Client: The target is a KTSC domain-containing protein from Paraburkholderia eburnea: MTMTPVVSRIFAEIGYDPATRQMKVRFRDGRVHIHRRVPAFVYERFIESPRKYAYYQSKVERHYPAGYHEAEDHLED

The starting nanobody is: QVQLQESGGGLVQPGGSLRLSCAASGTDADLDSMGWYRQAPGKERELVASILGENLIYYAESVEGRFTISRDNVKNTLYLQMNSLKPEDTAMYYCRDFFSDSWGQGTQVTVSS

In silico complex, binder last:
Amino acid sequence: MTMTPVVSRIFAEIGYDPATRQMKVRFRDGRVHIHRRVPAFVYERFIESPRKYAYYQSKVERHYPAGYHEAEDHLED
Amino acid sequence: QVQLQESGGGLVQPGGSLRLSCAASGTDADLDSMGWYRQAPGKERELVASILGENLIYYAESVEGRFTISRDNVKNTLYLQMNSLKPEDTAMYYCRDFFSDSWGQGTQVTVSS
Repeated sequence: MTMTPVVSRIFAEIGYDPATRQMKVRFRDGRVHIHRRVPAFVYERFIESPRKYAYYQSKVERHYPAGYHEAEDHLED
Repeated sequence: QVQLQESGGGLVQPGGSLRLSCAASGTDADLDSMGWYRQAPGKERELVASILGENLIYYAESVEGRFTISRDNVKNTLYLQMNSLKPEDTAMYYCRDFFSDSWGQGTQVTVSS
């Protein structure tokens, strides 16, 4: 899954796989959420949103809550 | 470049409290996404608590209800109030600024009888 860096105080990068309909969200603190069964248009609007955290809460977390957390290489010092 | 200096660590008995501070300098920019990590001997560094943006706060399950993260934007200082300390909280504690990806040098917390 290709992750796209974003300009946000809360999110570091967001990725989407249209074949599996999974969306991965990495927060600035390194936490990772994976959202399943996410329609492509929800991801596309999320990436384009100027208020990403408000969008995330109202459209992503509410309707496609994260199933589990993955911690990936965010502590690489 | 942002410089971070932790303080407030020390030796404390189980059940005790400590307050860690992380003073930030080297920039006039507001540091609004910061967190505390810890590393015990033989373990990987782990996220303990964070503030993202204005008020999105996270705590690791192992410290929730016992630790409180806060920030003083006037002093550019991040705090970690640690109550009800346990021996498993023994670690080097590090402050991190997520925007600049800067780390402090750490402050040791030791919880022992």

Consultant: Every structure and binding effect discussed here is a computed prediction, not a measurement.

Client: Numbering each chain sequentially, the first candidate changes the binder's leucine 52 to proline, glycine 53 to arginine and tyrosine 58 to glutamine, all in CDR2. What happens?

Consultant: The modelled interaction gets much weaker, so the starting design remains the incumbent. There, Leu52 rests against target Ile10, Phe27 and Asp29, Gly53 grazes target Arg9 and Ile10, and Tyr58 lies against target Arg31. The candidate has no reliable placement. Losing hydrophobic contact may contribute, but the mutations cannot be judged separately.

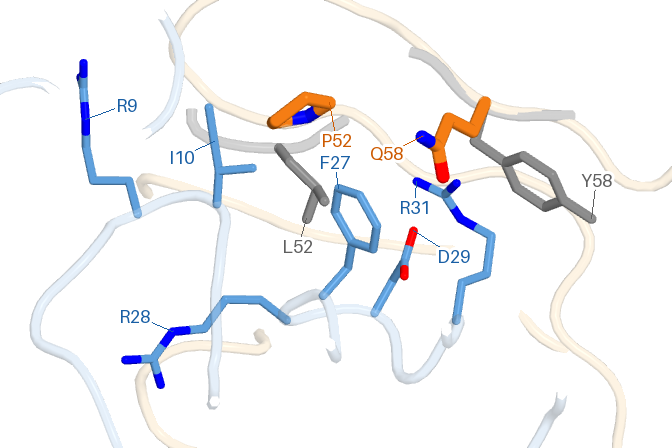
Leucine 52 to proline and tyrosine 58 to glutamine on the earlier pose, with old side chains gray, new ones orange, and target residues including Ile10, Phe27 and Arg31 blue. Each close-up shows one of several predicted models, with close polar atoms joined by dashes; the discussion ignores those that don't recur across predictions.

Client: What about serine 33 to asparagine in CDR1, with leucine 52 to isoleucine and tyrosine 58 to aspartate?

Consultant: Predicted binding is far weaker, and the incumbent stays. Its Ser33 hydrogen-bonds to the backbone of target Arg9, while the candidate's contacts are uncertain. Aspartate might seem a natural partner for target Arg31, but target Asp29 is also nearby and could repel it.

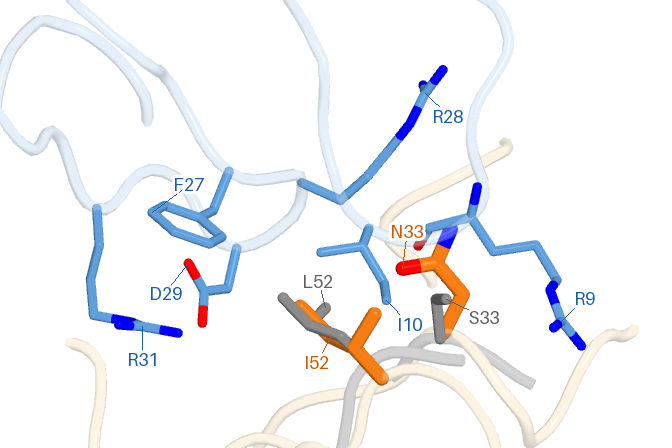
Leucine 52 to isoleucine and serine 33 to asparagine on the earlier pose, beside target Arg9, Ile10 and Phe27.

Client: And phenylalanine 99 to isoleucine alone, in CDR3?

Consultant: The modelled interaction gets stronger, making this the incumbent. Phe99 has no consistent target contact, whereas Ile99 sits against target Arg9. Arginine has a hydrocarbon stem beneath its charged tip, which the smaller, branched side chain may fit more easily.

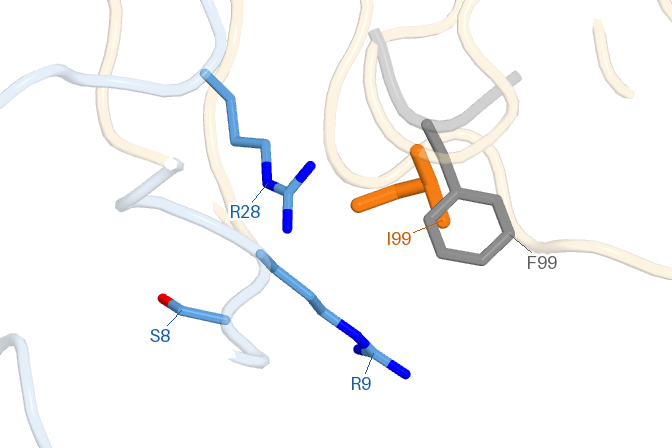
Phenylalanine 99 to isoleucine, with target Ser8, Arg9 and Arg28.

Client: Next door, what does phenylalanine 98 to valine do?

Consultant: Predicted strength is essentially unchanged, so Phe98 stays. The ring touches target Arg28 and Asp29, while valine reaches only Arg28. The extra reach therefore seems dispensable here.

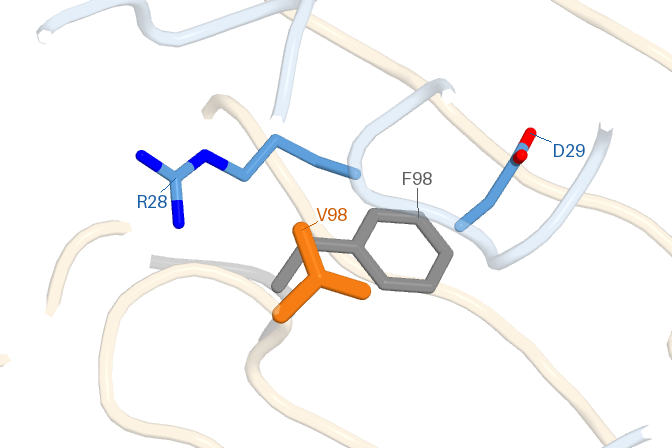
Phenylalanine 98 to valine, with target Arg28 and Asp29.

Client: How does isoleucine 99 to glutamate fare?

Consultant: The modelled interaction holds about level, and Ile99 is kept. Glutamate gives up the contact with target Arg9 and only brushes target Arg28, forming no salt bridge. Meanwhile, binder Leu56 meets target Ile10, and the Phe98 backbone hydrogen-bonds to target Arg28, which may compensate.

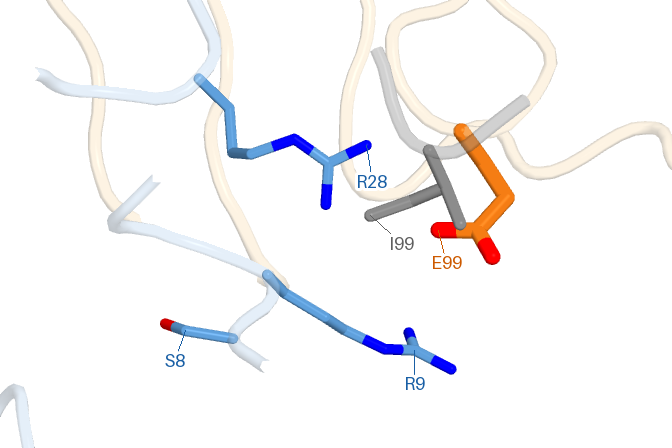
Isoleucine 99 to glutamate, with target Ser8, Arg9 and Arg28.

Client: Suppose aspartate 32 to tyrosine, in CDR1, comes with leucine 52 to asparagine and tyrosine 58 to phenylalanine?

Consultant: That greatly weakens the modelled interaction, and none is kept. The incumbent's Asp32 forms a salt bridge with target Arg9, which tyrosine cannot replace, and asparagine would put a polar group beside target Ile10 and Phe27. Either could hurt, though the candidate has no dependable pose to check.

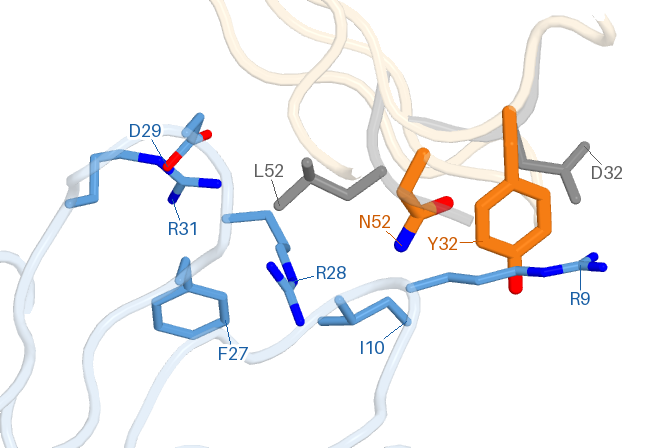
Leucine 52 to asparagine and aspartate 32 to tyrosine on the earlier pose, near target Arg9, Ile10 and Phe27.

Client: What of aspartate 32 to proline, glycine 53 to methionine and phenylalanine 98 to tryptophan?

Consultant: Expected binding is much weaker, leaving the incumbent in place. Proline cannot keep the salt bridge to target Arg9, while the other mutations add bulk near target Ile10 and Arg28. Crowding is plausible, but the new contacts cannot be assigned.

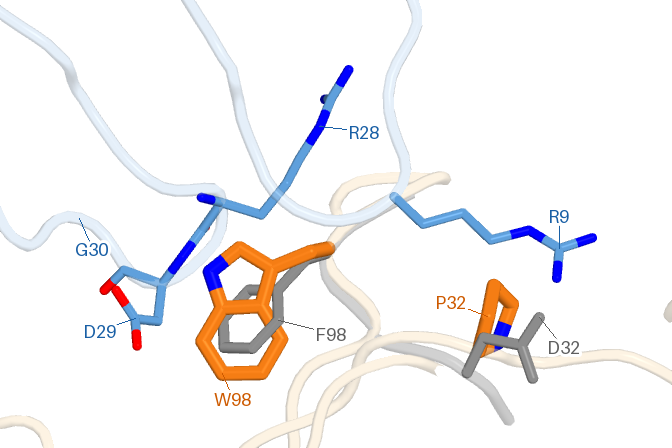
Phenylalanine 98 to tryptophan and aspartate 32 to proline on the earlier pose, near target Arg9, Arg28 and Asp29.

Client: And aspartate 32 to proline with two CDR2 mutations, glutamate 54 to aspartate and tyrosine 58 to histidine?

Consultant: The modelled interaction strengthens, and all three join the incumbent. Pro32 leans on target Arg9 without the salt bridge, His58 keeps the contact with target Arg31, and position 54 has no lasting contact before or after. Binder Leu56 also picks up target Phe27, and Ile99 picks up target Arg28. Better overall packing may explain the gain, but no single mutation earns the credit.

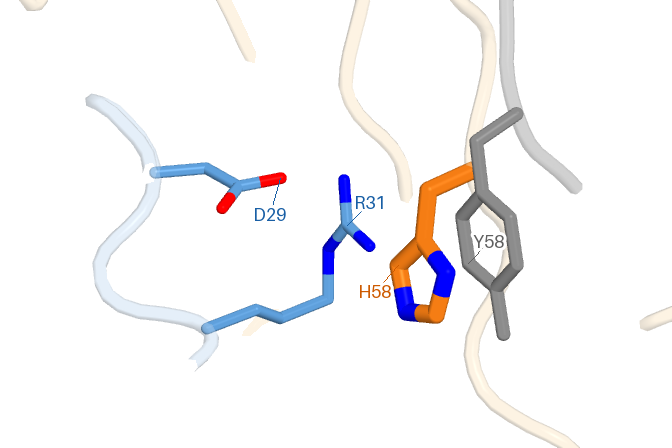
Tyrosine 58 to histidine, with target Asp29 and Arg31.

Client: What happens with phenylalanine 98 to glycine by itself?

Consultant: Predicted binding weakens sharply, so Phe98 remains. Glycine removes the side chain lying against target Arg28 and Asp29, and no convincing pose emerges. Since valine is tolerated earlier, this arrangement seems to need some side chain there, though not necessarily a ring.

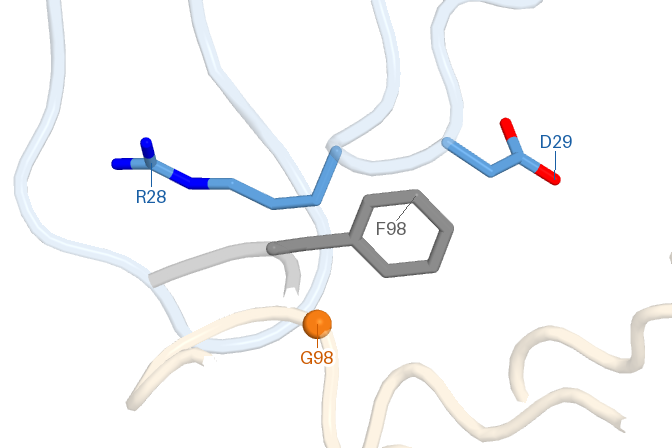
Phenylalanine 98 to glycine on the earlier pose, beside target Arg28 and Asp29.

Client: How about serine 33 to alanine, histidine 58 to lysine and isoleucine 99 to phenylalanine?

Consultant: The modelled interaction gets weaker, and the incumbent stands. Ala33 loses serine's hydrogen bond to the target Arg9 backbone, Lys58 still meets target Arg31, and Phe99 covers target Ser8, Arg9 and Arg28. The binder shifts, gaining hydrogen bonds elsewhere to target Arg9 and Arg31, but its framework residues Tyr37 and Leu47 let go of target Asp29. Those losses may outweigh the gains.

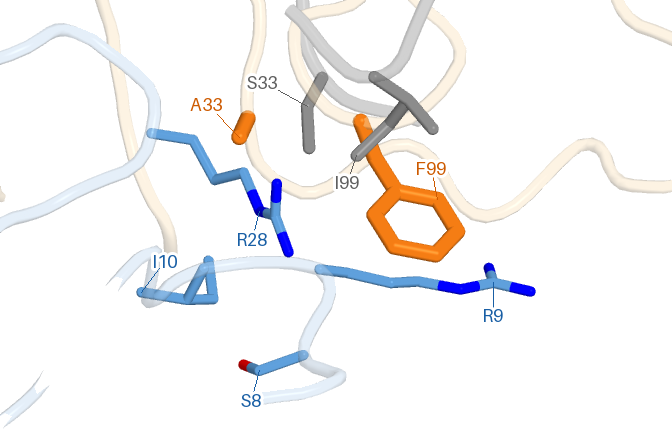
Isoleucine 99 to phenylalanine and serine 33 to alanine, with target Ser8, Arg9, Ile10 and Arg28.

Client: What about aspartate 30 to asparagine in CDR1, plus serine 33 to alanine and phenylalanine 98 to glycine?

Consultant: Together they make the modelled interaction stronger, and this becomes the incumbent. Position 30 has no stable contact either way. Ala33 trades the hydrogen bond to target Arg9 for packing against target Arg28, which Gly98 only skims. The binder moves, so Leu56 leaves target Phe27, Leu52 reaches target Arg28, and CDR3's Arg96 hydrogen-bonds to that arginine's backbone. Glycine fails alone, so it probably depends on its companions and this repositioning.

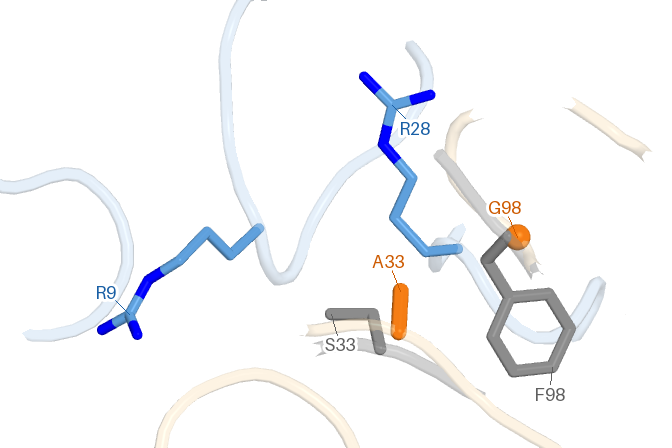
Serine 33 to alanine and phenylalanine 98 to glycine, with the old binder overlaid on the new pose near target Arg9 and Arg28.

Client: And proline 32 to glycine, leucine 52 to isoleucine and, in CDR3, aspartate 101 to glutamate?

Consultant: Computed binding comes out weaker, so none carries forward. Gly32 keeps little of proline's contact with target Arg9. Ile52 holds target Ile10 and Phe27 but loses Arg28 and Asp29, and position 101 still has no regular partner. Thinner packing is a likely cause, since even leucine's isomer presents a different shape.

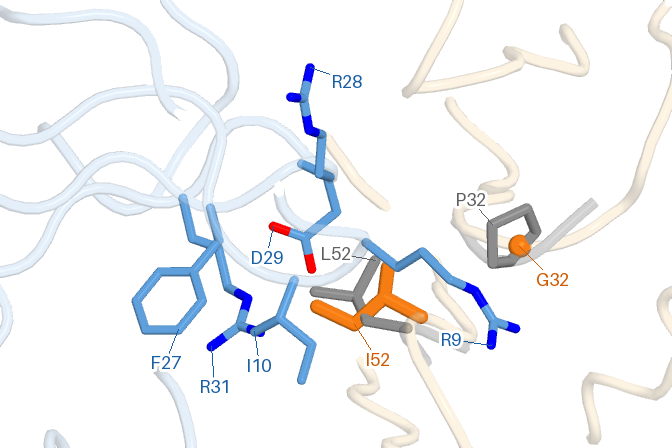
Leucine 52 to isoleucine and proline 32 to glycine, with target Arg9, Ile10, Phe27, Arg28 and Asp29.

Client: What follows from leucine 52 to lysine, aspartate 54 to glutamate and aspartate 101 to glycine?

Consultant: A much weaker modelled interaction, so the incumbent holds. Its Asp54 now forms a salt bridge with target Arg9, which the longer glutamate might disturb. Lysine would also bring a charge against hydrophobic target Ile10 and Phe27. Without a trustworthy pose, both explanations are tentative.

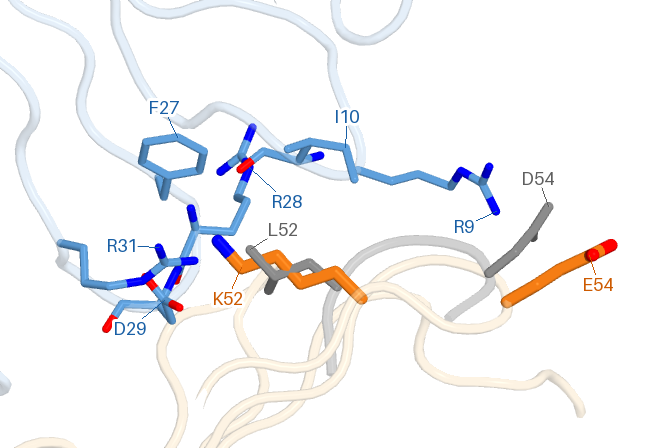
Leucine 52 to lysine and aspartate 54 to glutamate on the earlier pose, near target Arg9, Ile10 and Phe27.

Client: How do aspartate 54 to alanine, histidine 58 to proline and aspartate 101 to asparagine fare?

Consultant: They leave predicted binding far weaker and are dropped. Alanine cannot pair with the charge of target Arg9, and proline replaces the histidine lying against target Arg31 and may distort the binder's backbone. Where this candidate sits is unresolved.

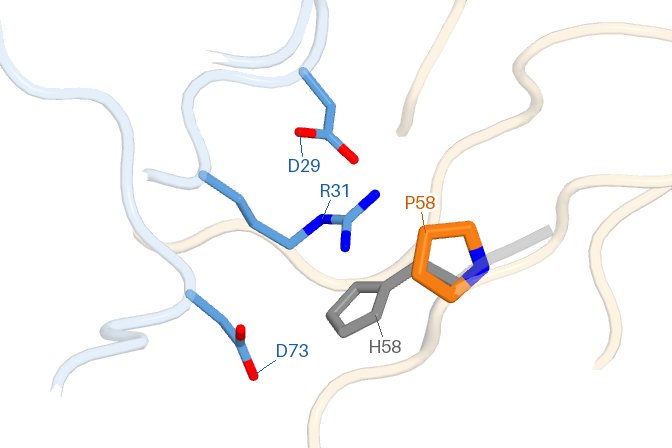
Histidine 58 to proline on the earlier pose, with target Asp29, Arg31 and Asp73.

Client: What does leucine 52 to phenylalanine do alone?

Consultant: The modelled interaction becomes much weaker, so leucine stays. It nestles among target Ile10, Phe27, Arg28 and Asp29, whereas phenylalanine yields no reliable placement. Hydrophobicity alone is apparently insufficient, and the rigid ring is probably too large for the site.

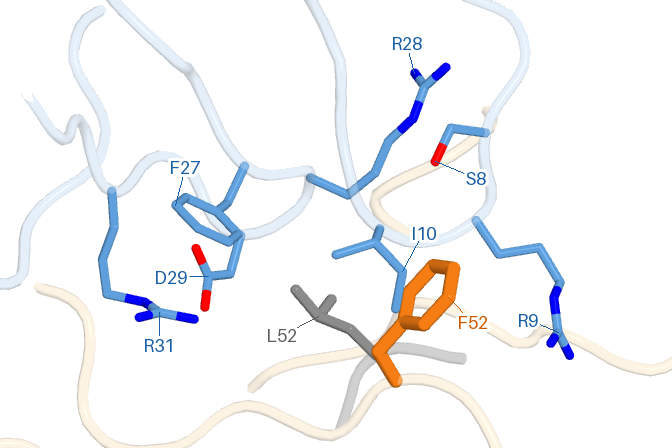
Leucine 52 to phenylalanine on the earlier pose, among target Ile10, Phe27, Arg28 and Asp29.

Client: And leucine 56 to tyrosine in CDR2, with histidine 58 to valine and arginine 96 to tyrosine?

Consultant: Expected binding weakens greatly, and the incumbent is unchanged. Its Leu56 touches target Ile10 and the helix residue Tyr53, His58 meets target Arg31, and Arg96 bonds to the target Arg28 backbone. With all three altered and no clear pose, the cause cannot be narrowed down.

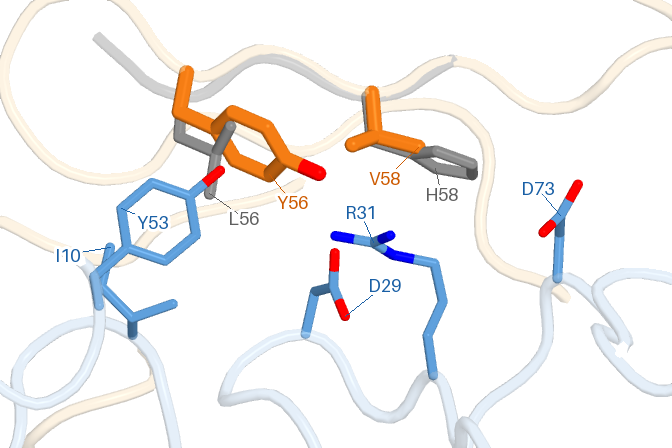
Leucine 56 to tyrosine and histidine 58 to valine on the earlier pose, near target Ile10, Arg31 and Tyr53.

Client: What about proline 32 to tyrosine, glycine 98 to tyrosine and aspartate 101 to serine?

Consultant: The modelled interaction is far weaker, and the candidate is set aside. Tyr32 still touches target Arg9, Tyr98 lies against target Arg28 and Asp29, and position 101 remains unengaged. Although binder Leu56 regains target Phe27, Leu47 loses target Arg31, and Tyr37 and Arg96 lose their hydrogen bonds to the target backbone. The added bulk may displace these more useful contacts.

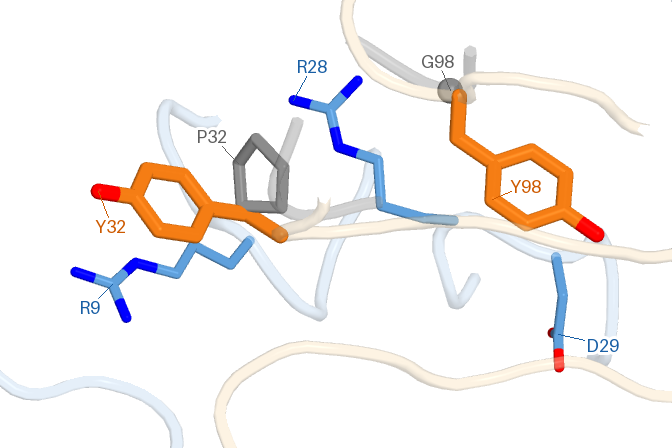
Glycine 98 to tyrosine and proline 32 to tyrosine, with target Arg9, Arg28 and Asp29.

Client: Which design is best overall?

Consultant: The incumbent carrying Asn30, Pro32, Ala33, Asp54, His58, Gly98 and Ile99 has a confidently predicted interface and a much stronger modelled interaction than the start. Its sequence is: QVQLQESGGGLVQPGGSLRLSCAASGTDANLPAMGWYRQAPGKERELVASILGDNLIHYAESVEGRFTISRDNVKNTLYLQMNSLKPEDTAMYYCRDGISDSWGQGTQVTVSS

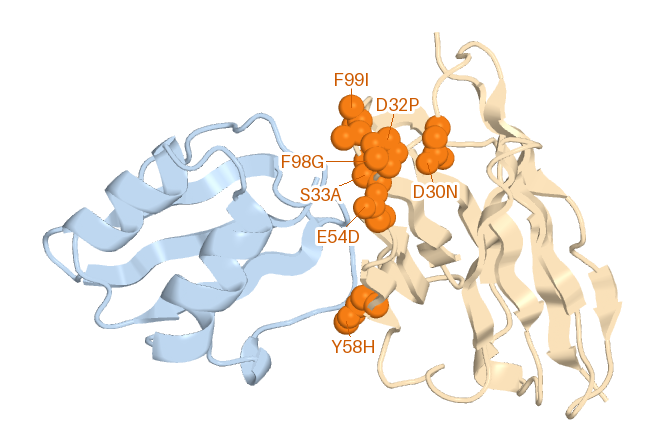
The whole final complex, with the target pale blue, the binder pale orange and side chains that differ from the start as orange spheres.

Client: What does this target want from a binder?

Consultant: The predictions favor leucine at binder position 52, against target Ile10, Phe27, Arg28 and Asp29, with Leu56 extending the hydrophobic contact to target Tyr53. Around the target's arginines, they mostly favor packing: Pro32 on Arg9, Ala33 and Ile99 on Arg28, and the His58 ring on Arg31. The binder's acidic Asp54 adds a salt bridge to target Arg9.

The favored design also keeps hydrogen-bond donors, with Tyr37 and Ser50 engaging target Asp29, and Arg96 the backbone of target Arg28. Its framework contributes packing too, with Leu47 against target Asp29 and Arg31, and Tyr37 and Trp103 against target Leu75.

The predictions discourage replacing Leu52, though only phenylalanine is tested alone. Judging from combined mutations, they also disfavor bulk at 53, tryptophan or tyrosine at 98, and losing the Tyr37 hydrogen bond. Glycine at 98 is favored only alongside Ala33 and Asn30, so those positions are best chosen together.